# Tuning a nanobody against the Pathogenicity locus protein

The starting design is a 115-residue nanobody that rests all three of its binding loops, the CDRs, on helices and loops of its target, the Pathogenicity locus protein.

Target: MRIPGVGKSIAHDLMNIGYHSVDDLKGEDPEEMYSKLCVFQGGHVDRCVLYVFRCAVYFSENEVHDPELLKWWNWKD

Starting design: QLQLVESGGGLVQAGGSMRLSCAASRNIYFPYDGWHRQAPGKQRELVAKIVGGLIDYADSVKGRFTISRDNTKNTVYLQMNSLKVEDTAVYYCAAIDLRTARRYWGQGTQVTVSS

Computed backbone of the complex, before any changes:
Amino acid sequence: MRIPGVGKSIAHDLMNIGYHSVDDLKGEDPEEMYSKLCVFQGGHVDRCVLYVFRCAVYFSENEVHDPELLKWWNWKD
Amino acid sequence: QLQLVESGGGLVQAGGSMRLSCAASRNIYFPYDGWHRQAPGKQRELVAKIVGGLIDYADSVKGRFTISRDNTKNTVYLQMNSLKVEDTAVYYCAAIDLRTARRYWGQGTQVTVSS
């Protein structure tokens, strides 16, 4: 199952911080996921990755999705 | 914690109008705002939503109901016109919190349409 906005780079990032499947994202906190990635990479991570993480958690917790909420840019501050 | 508080419900005659309000406890943008309803013995159903600036309505309320948002008051409204007895239900507002991606529900407000 493909997660919107998650390409090869972000998929590797997710695996590096402990997430290997869509189900692993259920119940997770996007802010904590983003923080884990910053720690793993040893510095700042582009904030758009946080928006992708918000979208990914929404995707994982719902079987039926609003198409507009699968657009990661709708999750930006 | 995000809190949603509905108001404006009550008793109204068929053909009448009513406006529901949903006030949120925080001043930040939500990727989703919506109104749902649940009649006795039925499943909760979507009535109207605003998602990414796009508005959508259930077929049963198109042309009679209008959803809108006042960002200065952090409040979402549902204007209900030409009410029918079958519109009788508990109406719930819903929002998705930007930060957690979690859906939150209000406590619900009863709307009763009498013939």
């Amino acid at each position: 199952m493909r997660i919107p906005g998650v390409g090869k780079s972000i998929a590797h990032d997710l695996m590096n911080i402990g997430y290997h499947s869509v189900d692993d994202l259920k119940g997770e906190d996007p802010e904590e996921m983003y923080s884990k990635l910053c720690v793993f990479q040893g510095g700042h991570v582009d904030r758009c990755v946080l928006y992708v993480f918000r979208c990914a958690v929404y995707f994982s917790e719902n079987e039926v999705h609003d198409p507009e909420l699968l657009k990661w840019w709708n999750w930006k501050d | 914690q995000l809190q949603l508080v509905e108001s404006g419900g009550g008793l109204v005659q068929a053909g009448g109008s009513m406006r529901l309000s949903c006030a949120a406890s925080r001043n930040i943008y939500f990727p989703y705002d919506g109104w749902h309803r649940q009649a006795p013995g039925k499943q909760r159903e979507l009535v109207a939503k605003i998602v990414g600036g796009l508005i959508d309505y259930a077929d049963s309320v198109k042309g009679r109901f209008t959803i809108s948002r006042d960002n200065t008051k952090n409040t979402v409204y549902l204007q209900m016109n030409s009410l029918k007895v079958e519109d009788t239900a508990v109406y719930y507002c819903a929002a998705i919190d930007l930060r957690t991606a979690r859906r939150y529900w209000g406590q619900g407000t009863q709307v009763t349409v009498s013939s």

Numbering is sequential along each chain, with no antibody scheme. In the binder's CDR1, Pro31 and Tyr32 lie against target Leu69. In CDR2, Lys49, Val51 and Leu54 face the target's acidic patch of Asp66 and Glu68. In CDR3, Ile96, Leu98 and Ala101 gather around target Trp75.

All structures and outcomes here are computed, not measured. Each design alters the current lead, the best binder so far.

## Proline 31 to alanine

Binder Pro31 touches target Leu69 and Trp75. With alanine here, would the binder be expected to hold on more firmly?

Prediction: No, much less firmly. No reliable pose emerges, so contacts cannot explain the loss. The starting design remains the current lead.

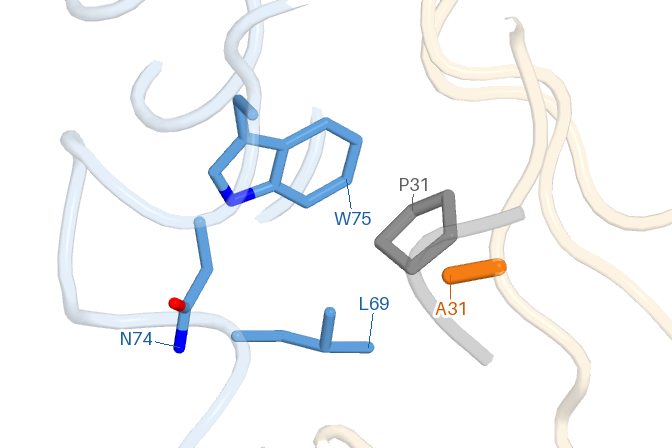
Proline 31 to alanine beside target Leu69, Asn74 and Trp75, with the old side chain gray, the new one orange and target residues blue. Throughout, dashed lines are the polar contacts of just the one model drawn; the text counts only contacts that most of the models share.

## Valine 51 to lysine

Binder Val51 rests against target Asp66, Glu68 and Leu69. Does lysine tighten or loosen the modelled complex?

Prediction: It loosens it greatly, leaving the pose uncertain. Despite the acids nearby, this spot may suit a compact, nonpolar side chain better than a long, charged one.

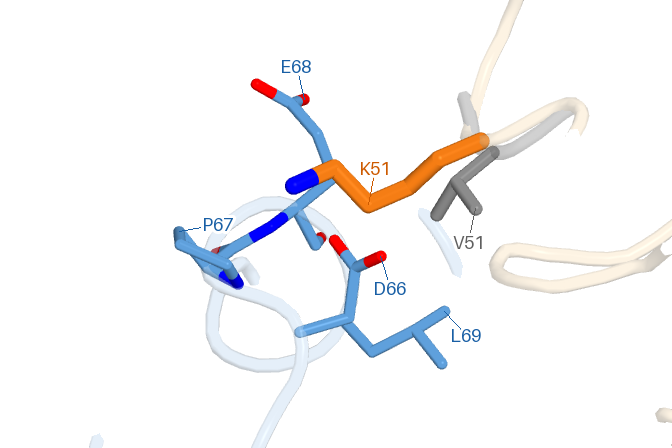
Valine 51 to lysine, overlaid on the earlier pose near target Asp66, Glu68 and Leu69.

## Proline 31 to tyrosine, leucine 98 to aspartate

Binder Pro31 meets target Leu69 and Trp75. Binder Leu98 contacts target Arg54, Trp75, Lys76 and Asp77, and its backbone hydrogen-bonds to that arginine. Which is predicted to bind more tightly, this design or the current lead?

Prediction: The current lead, by far. The variant has no dependable pose. Tyrosine might crowd the site, or aspartate might be costly to bury.

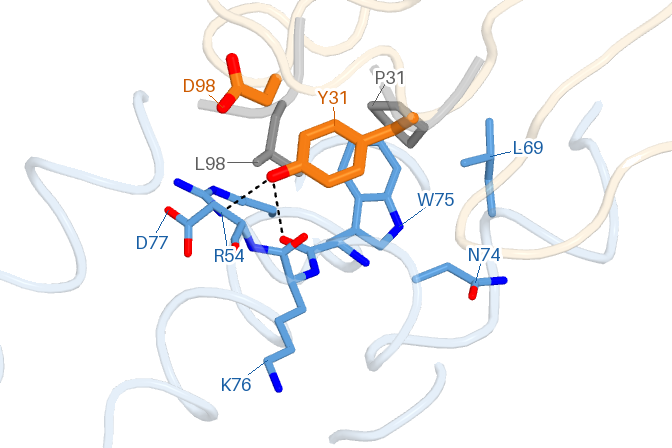
Proline 31 to tyrosine and leucine 98 to aspartate, near target Arg54, Leu69 and Trp75.

## Proline 31 to phenylalanine, valine 51 to arginine

Both original residues touch target Leu69. Does replacing them hurt or help predicted binding?

Prediction: It hurts. The binder cannot be placed with confidence. Both replacements are larger, so crowding is plausible, but neither can be singled out.

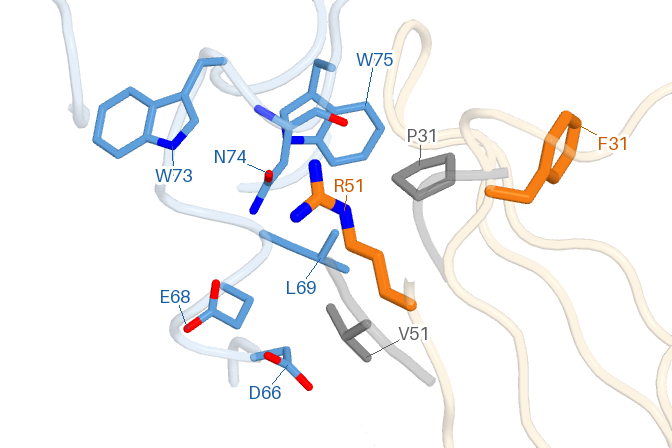
Proline 31 to phenylalanine and valine 51 to arginine, overlaid on the earlier pose near target Glu68, Leu69 and Trp75.

## Tyrosine 32 to valine, lysine 49 to histidine

Binder Tyr32 leans on target Leu69, while binder Lys49 forms a salt bridge with target Asp66. Would these changes give a firmer predicted hold?

Prediction: No, a far weaker one, with no trustworthy pose. Valine offers less surface, and the shorter, mostly neutral histidine probably cannot sustain the bridge.

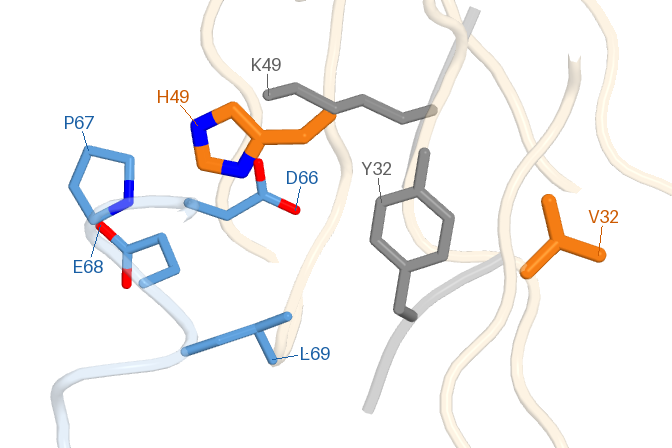
Tyrosine 32 to valine and lysine 49 to histidine, near target Asp66 and Leu69.

## Threonine 100 to serine, arginine 103 to threonine

In CDR3, Thr100 grazes target Pro30 and Val57, while binder Arg103 has no consistent partner. Does this pair of changes tighten or loosen the modelled complex?

Prediction: It tightens it, and both changes enter the current lead. Binder Ser100 also brushes target Glu28, binder Thr103 makes no lasting contact, and binder Arg99 now sits near the like-charged target Arg54. These contacts do not explain the gain.

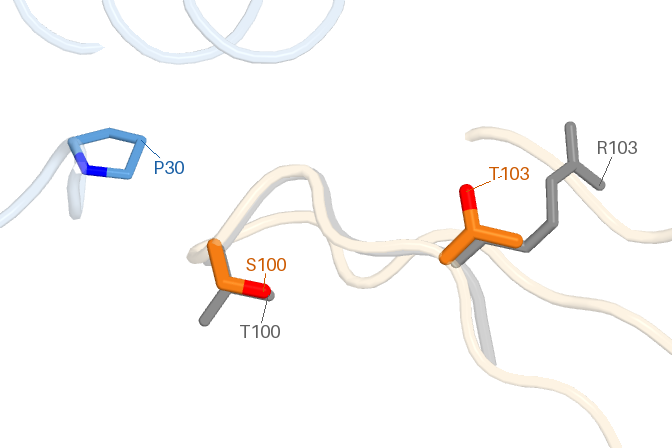
Threonine 100 to serine and arginine 103 to threonine, with target Pro30.

## Tyrosine 29 to methionine, valine 51 to aspartate

In CDR1, Tyr29 skims target Asn74 and Lys76; binder Val51 sits against the acidic patch and target Leu69. Which should bind more tightly in the model, this design or the current lead?

Prediction: The current lead, by a wide margin. Binder Met29 finds no stable contact, and binder Leu98 loses its backbone hydrogen bond. The new Asp51 lies against target Glu68 and close to Asp66, so repulsion may contribute.

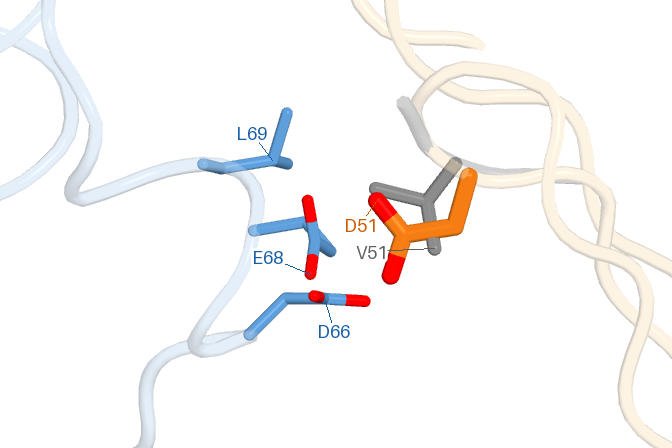
Valine 51 to aspartate, with target Asp66, Glu68 and Leu69.

## Aspartate 97 to tyrosine, serine 100 to tyrosine

These CDR3 residues make only glancing contact, Asp97 with target Trp75 and Ser100 with target Glu28, Pro30 and Val57. Do two tyrosines hurt or help predicted binding?

Prediction: They hurt. Binder Tyr97 has no regular partner, though Tyr100 reaches target Asp29. Binder Arg99 switches its salt bridge from target Glu31 to Asp29, and binder Leu98 loses its hydrogen bond. The added bulk may displace the loop.

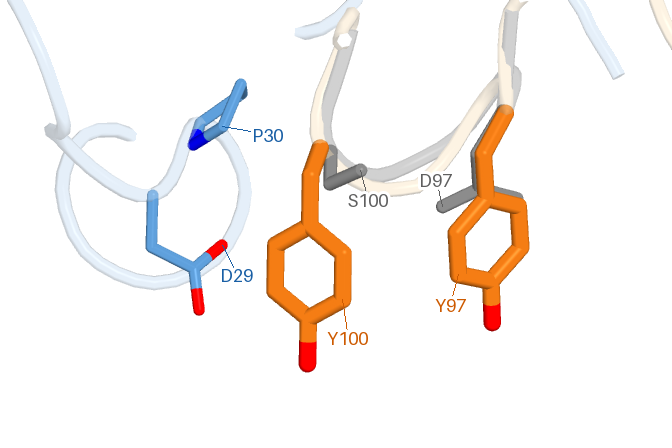
Aspartate 97 to tyrosine and serine 100 to tyrosine, with target Asp29 and Pro30.

## Lysine 49 to tyrosine

Binder Lys49 pairs its positive charge with target Asp66. Would tyrosine be expected to hold the target more firmly?

Prediction: No, much less firmly. Tyrosine still touches the aspartate but cannot form a salt bridge. Because this change comes alone, it suggests that the charge pairing matters more than simply filling the space.

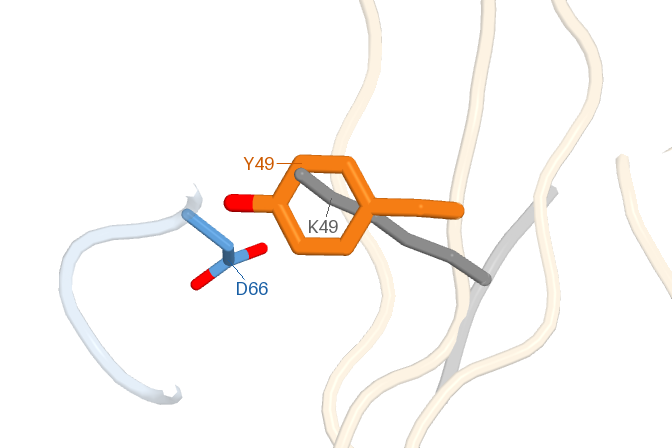
Lysine 49 to tyrosine, beside target Asp66.

## Serine 100 to threonine

Binder Ser100 lightly touches target Glu28, Pro30 and Val57. Does restoring threonine tighten or loosen the modelled complex?

Prediction: Neither, so serine stays. Threonine just grazes target Pro30 and Val57. This design differs from the start only by arginine 103 to threonine, which therefore appears responsible for the earlier gain.

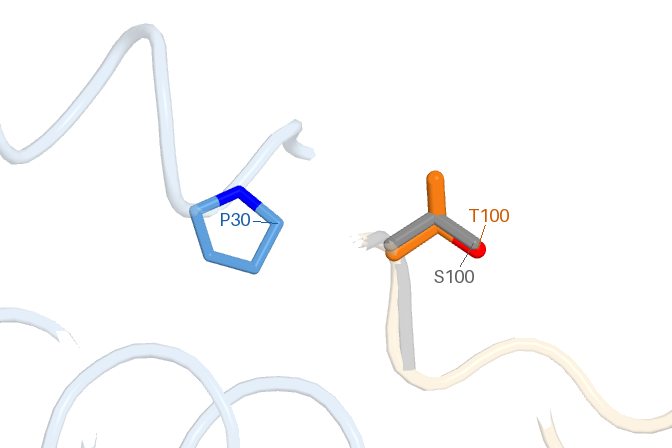
Serine 100 to threonine, beside target Pro30.

## Valine 51 to arginine

Binder Val51 contacts target Asp66, Glu68 and Leu69. Which has the tighter predicted binding, the arginine design or the current lead?

Prediction: The current lead. Arginine only brushes target Glu68, Leu69 and Asn74, and binder Leu54 loses its packing against target Glu68. Every design with a charge at position 51 has fared worse, suggesting that close nonpolar packing is what counts here.

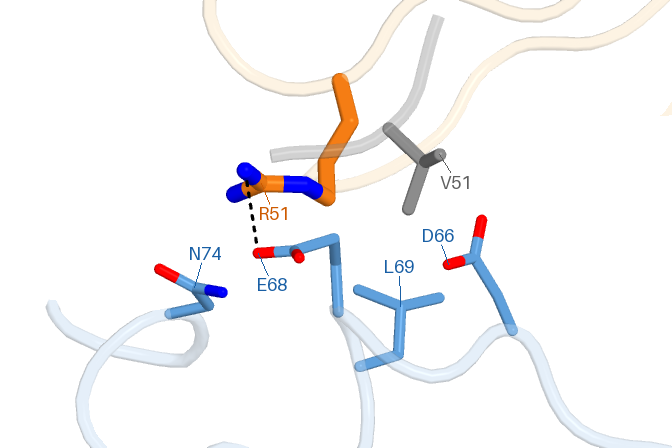
Valine 51 to arginine, with target Asp66, Glu68, Leu69 and Asn74.

## Tyrosine 29 to serine, leucine 98 to methionine

Binder Tyr29 scarcely reaches target Asn74 and Lys76. Binder Leu98 lies on target Trp75 and Asp77 and hydrogen-bonds to target Arg54. Do these changes hurt or help predicted binding?

Prediction: Neither, and they are not kept. Binder Ser29 makes no persistent contact, while Met98 retains the backbone bond and touches target Trp75 and Lys76. Methionine, similarly hydrophobic, seems a fair substitute for leucine.

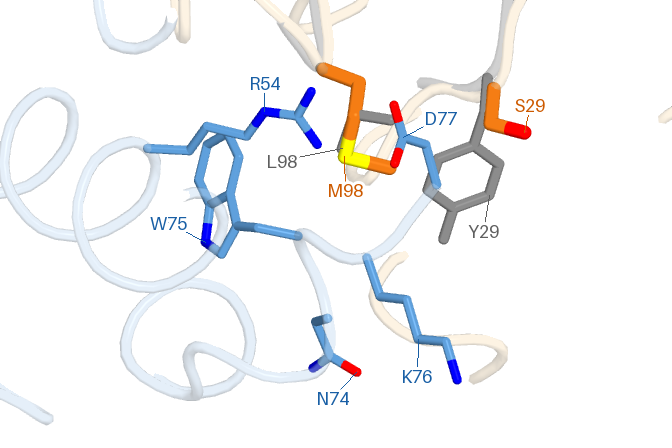
Tyrosine 29 to serine and leucine 98 to methionine, near target Arg54, Trp75 and Lys76.

## Proline 31 to alanine, alongside Ser100 and Thr103

In the current lead, Pro31 still touches target Leu69 and Trp75. Would alanine give a firmer predicted hold in this setting?

Prediction: Yes, and this design becomes the current lead. Alanine keeps only the target Trp75 contact, and binder Leu98 loses its hydrogen bond, so contacts do not account for the gain. The same change badly hurt the starting design, so its effect apparently depends on the CDR3 sequence.

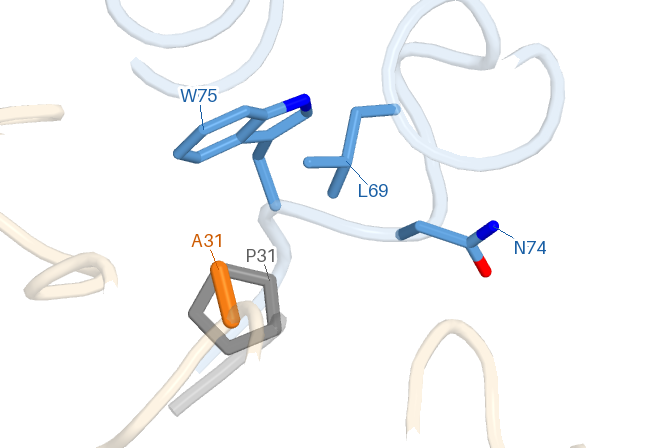
Proline 31 to alanine, with target Leu69, Asn74 and Trp75.

## Tyrosine 32 to arginine, leucine 98 to threonine

Binder Tyr32 rests on target Leu69, and binder Leu98 on target Trp75 and Asp77. Do these changes tighten or loosen the modelled complex?

Prediction: They loosen it. Arginine still meets target Leu69, and threonine keeps target Trp75 but loses Asp77. Binder Arg99 settles against target Arg54. Reduced hydrophobic surface at either changed position could be responsible.

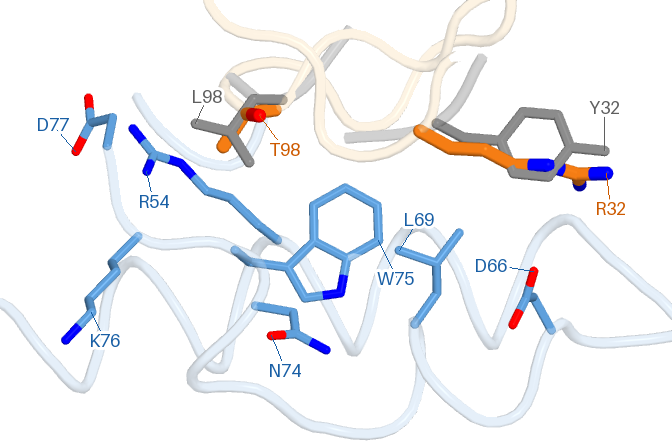
Tyrosine 32 to arginine and leucine 98 to threonine, near target Leu69, Trp75 and Asp77.

## Isoleucine 96 to alanine, serine 100 to threonine

Binder Ile96 presses against target Tyr58 and Trp75, while binder Ser100 skims target Glu28, Pro30 and Val57. Which is predicted to bind more tightly, this design or the current lead?

Prediction: This design, and both changes carry forward. Alanine only grazes target Leu69 and Trp75, while threonine keeps serine's light contacts. Binder Leu98 regains its bond to target Arg54 and reaches target Lys76, and binder Tyr32 gains target Asp66. Binder Val51 and Leu54 lose their packing on target Asp66 and Glu68, respectively. A smaller residue 96 may let the loops reseat, but that change is not tested alone.

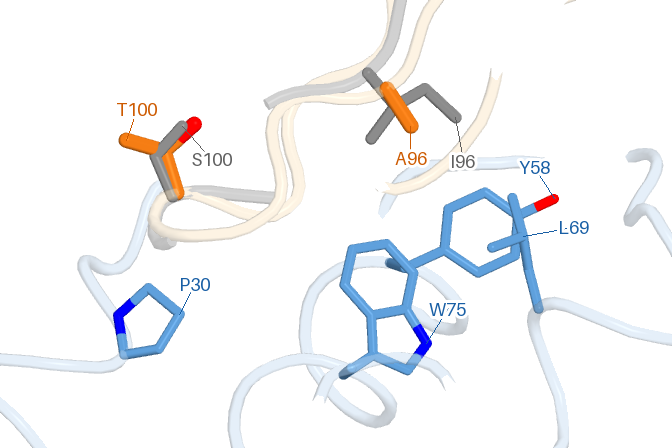
Isoleucine 96 to alanine and serine 100 to threonine, with target Pro30, Tyr58, Leu69 and Trp75.

## Arginine 99 to isoleucine

In CDR3, Arg99 lightly contacts target Pro30 and Arg54. Does isoleucine hurt or help predicted binding?

Prediction: Neither, so arginine stays. Isoleucine brushes the same residues plus target Glu31 and Asp77. Both side chains seem too loosely engaged to matter much.

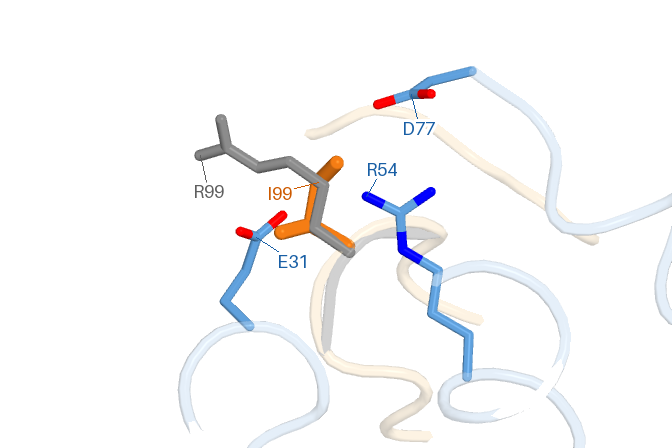
Arginine 99 to isoleucine, with target Glu31, Arg54 and Asp77.

## Aspartate 56 to tyrosine

In CDR2, Asp56 has no consistent contact with the target. Would tyrosine make the predicted hold firmer?

Prediction: No, it is about as firm as before, and the current lead stands. Tyrosine finds no partner either, probably because this position lies outside the interface.

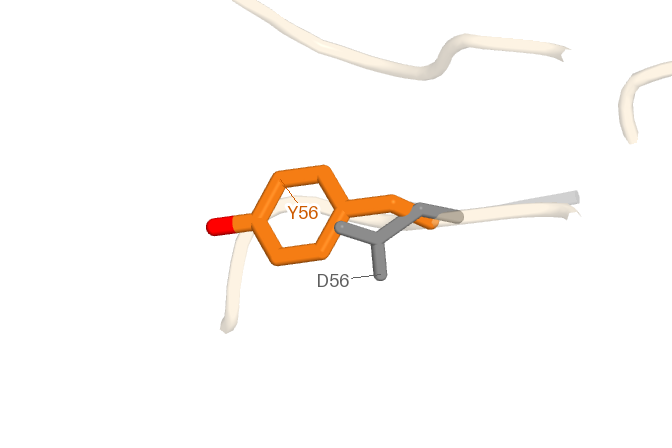
Aspartate 56 to tyrosine, with no target residue near enough to draw.

## The best design

Best sequence: QLQLVESGGGLVQAGGSMRLSCAASRNIYFAYDGWHRQAPGKQRELVAKIVGGLIDYADSVKGRFTISRDNTKNTVYLQMNSLKVEDTAVYYCAAADLRTARTYWGQGTQVTVSS

This design differs from the start by proline 31 to alanine, isoleucine 96 to alanine and arginine 103 to threonine; position 100 is threonine again. Its predicted binding is far better than the starting design's, and its interface is modelled with confidence.

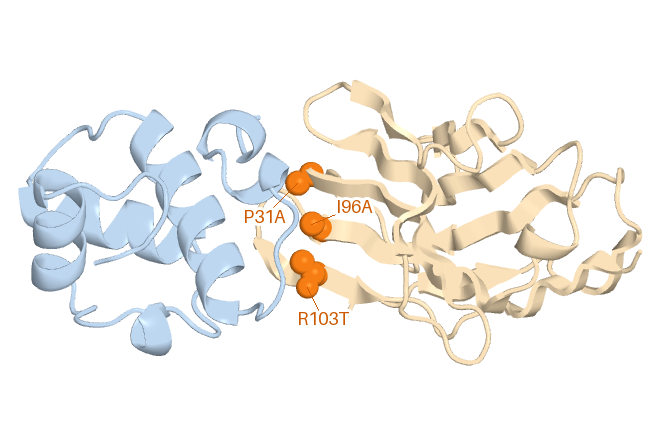
The whole final complex, with the target pale blue, the binder pale orange and side chains that differ from the start as orange spheres.

## What this target wants from a binder

The predictions favor nonpolar packing around target Trp75 and Leu69. Binder Ala31, Leu98 and Ala101 surround the tryptophan, while binder Tyr32 and Val51 cover the leucine. Position 98 appears to suit a sizeable hydrophobic residue, leucine or methionine. Small side chains work at 31 and 96, though their benefit is seen only in the company of other changes.

Polar contacts frame this core. The best supported is the salt bridge from binder Lys49 to target Asp66. In the final model, binder Arg102 also pairs with target Glu61 and hydrogen-bonds to the backbone of target Glu28. The small, polar binder Thr103 lies on target Tyr58 and hydrogen-bonds to target Asn62. Binder positions 56 and 99 appear tolerant, and 100 accepts serine or threonine.

The predictions disfavor losing the binder's lysine at 49 or putting a charge at 51, however inviting the nearby acids look. Aromatics at 31, 97 and 100, short polar residues at 98 and replacements for Tyr32 also look unfavorable, although that evidence comes only from paired changes.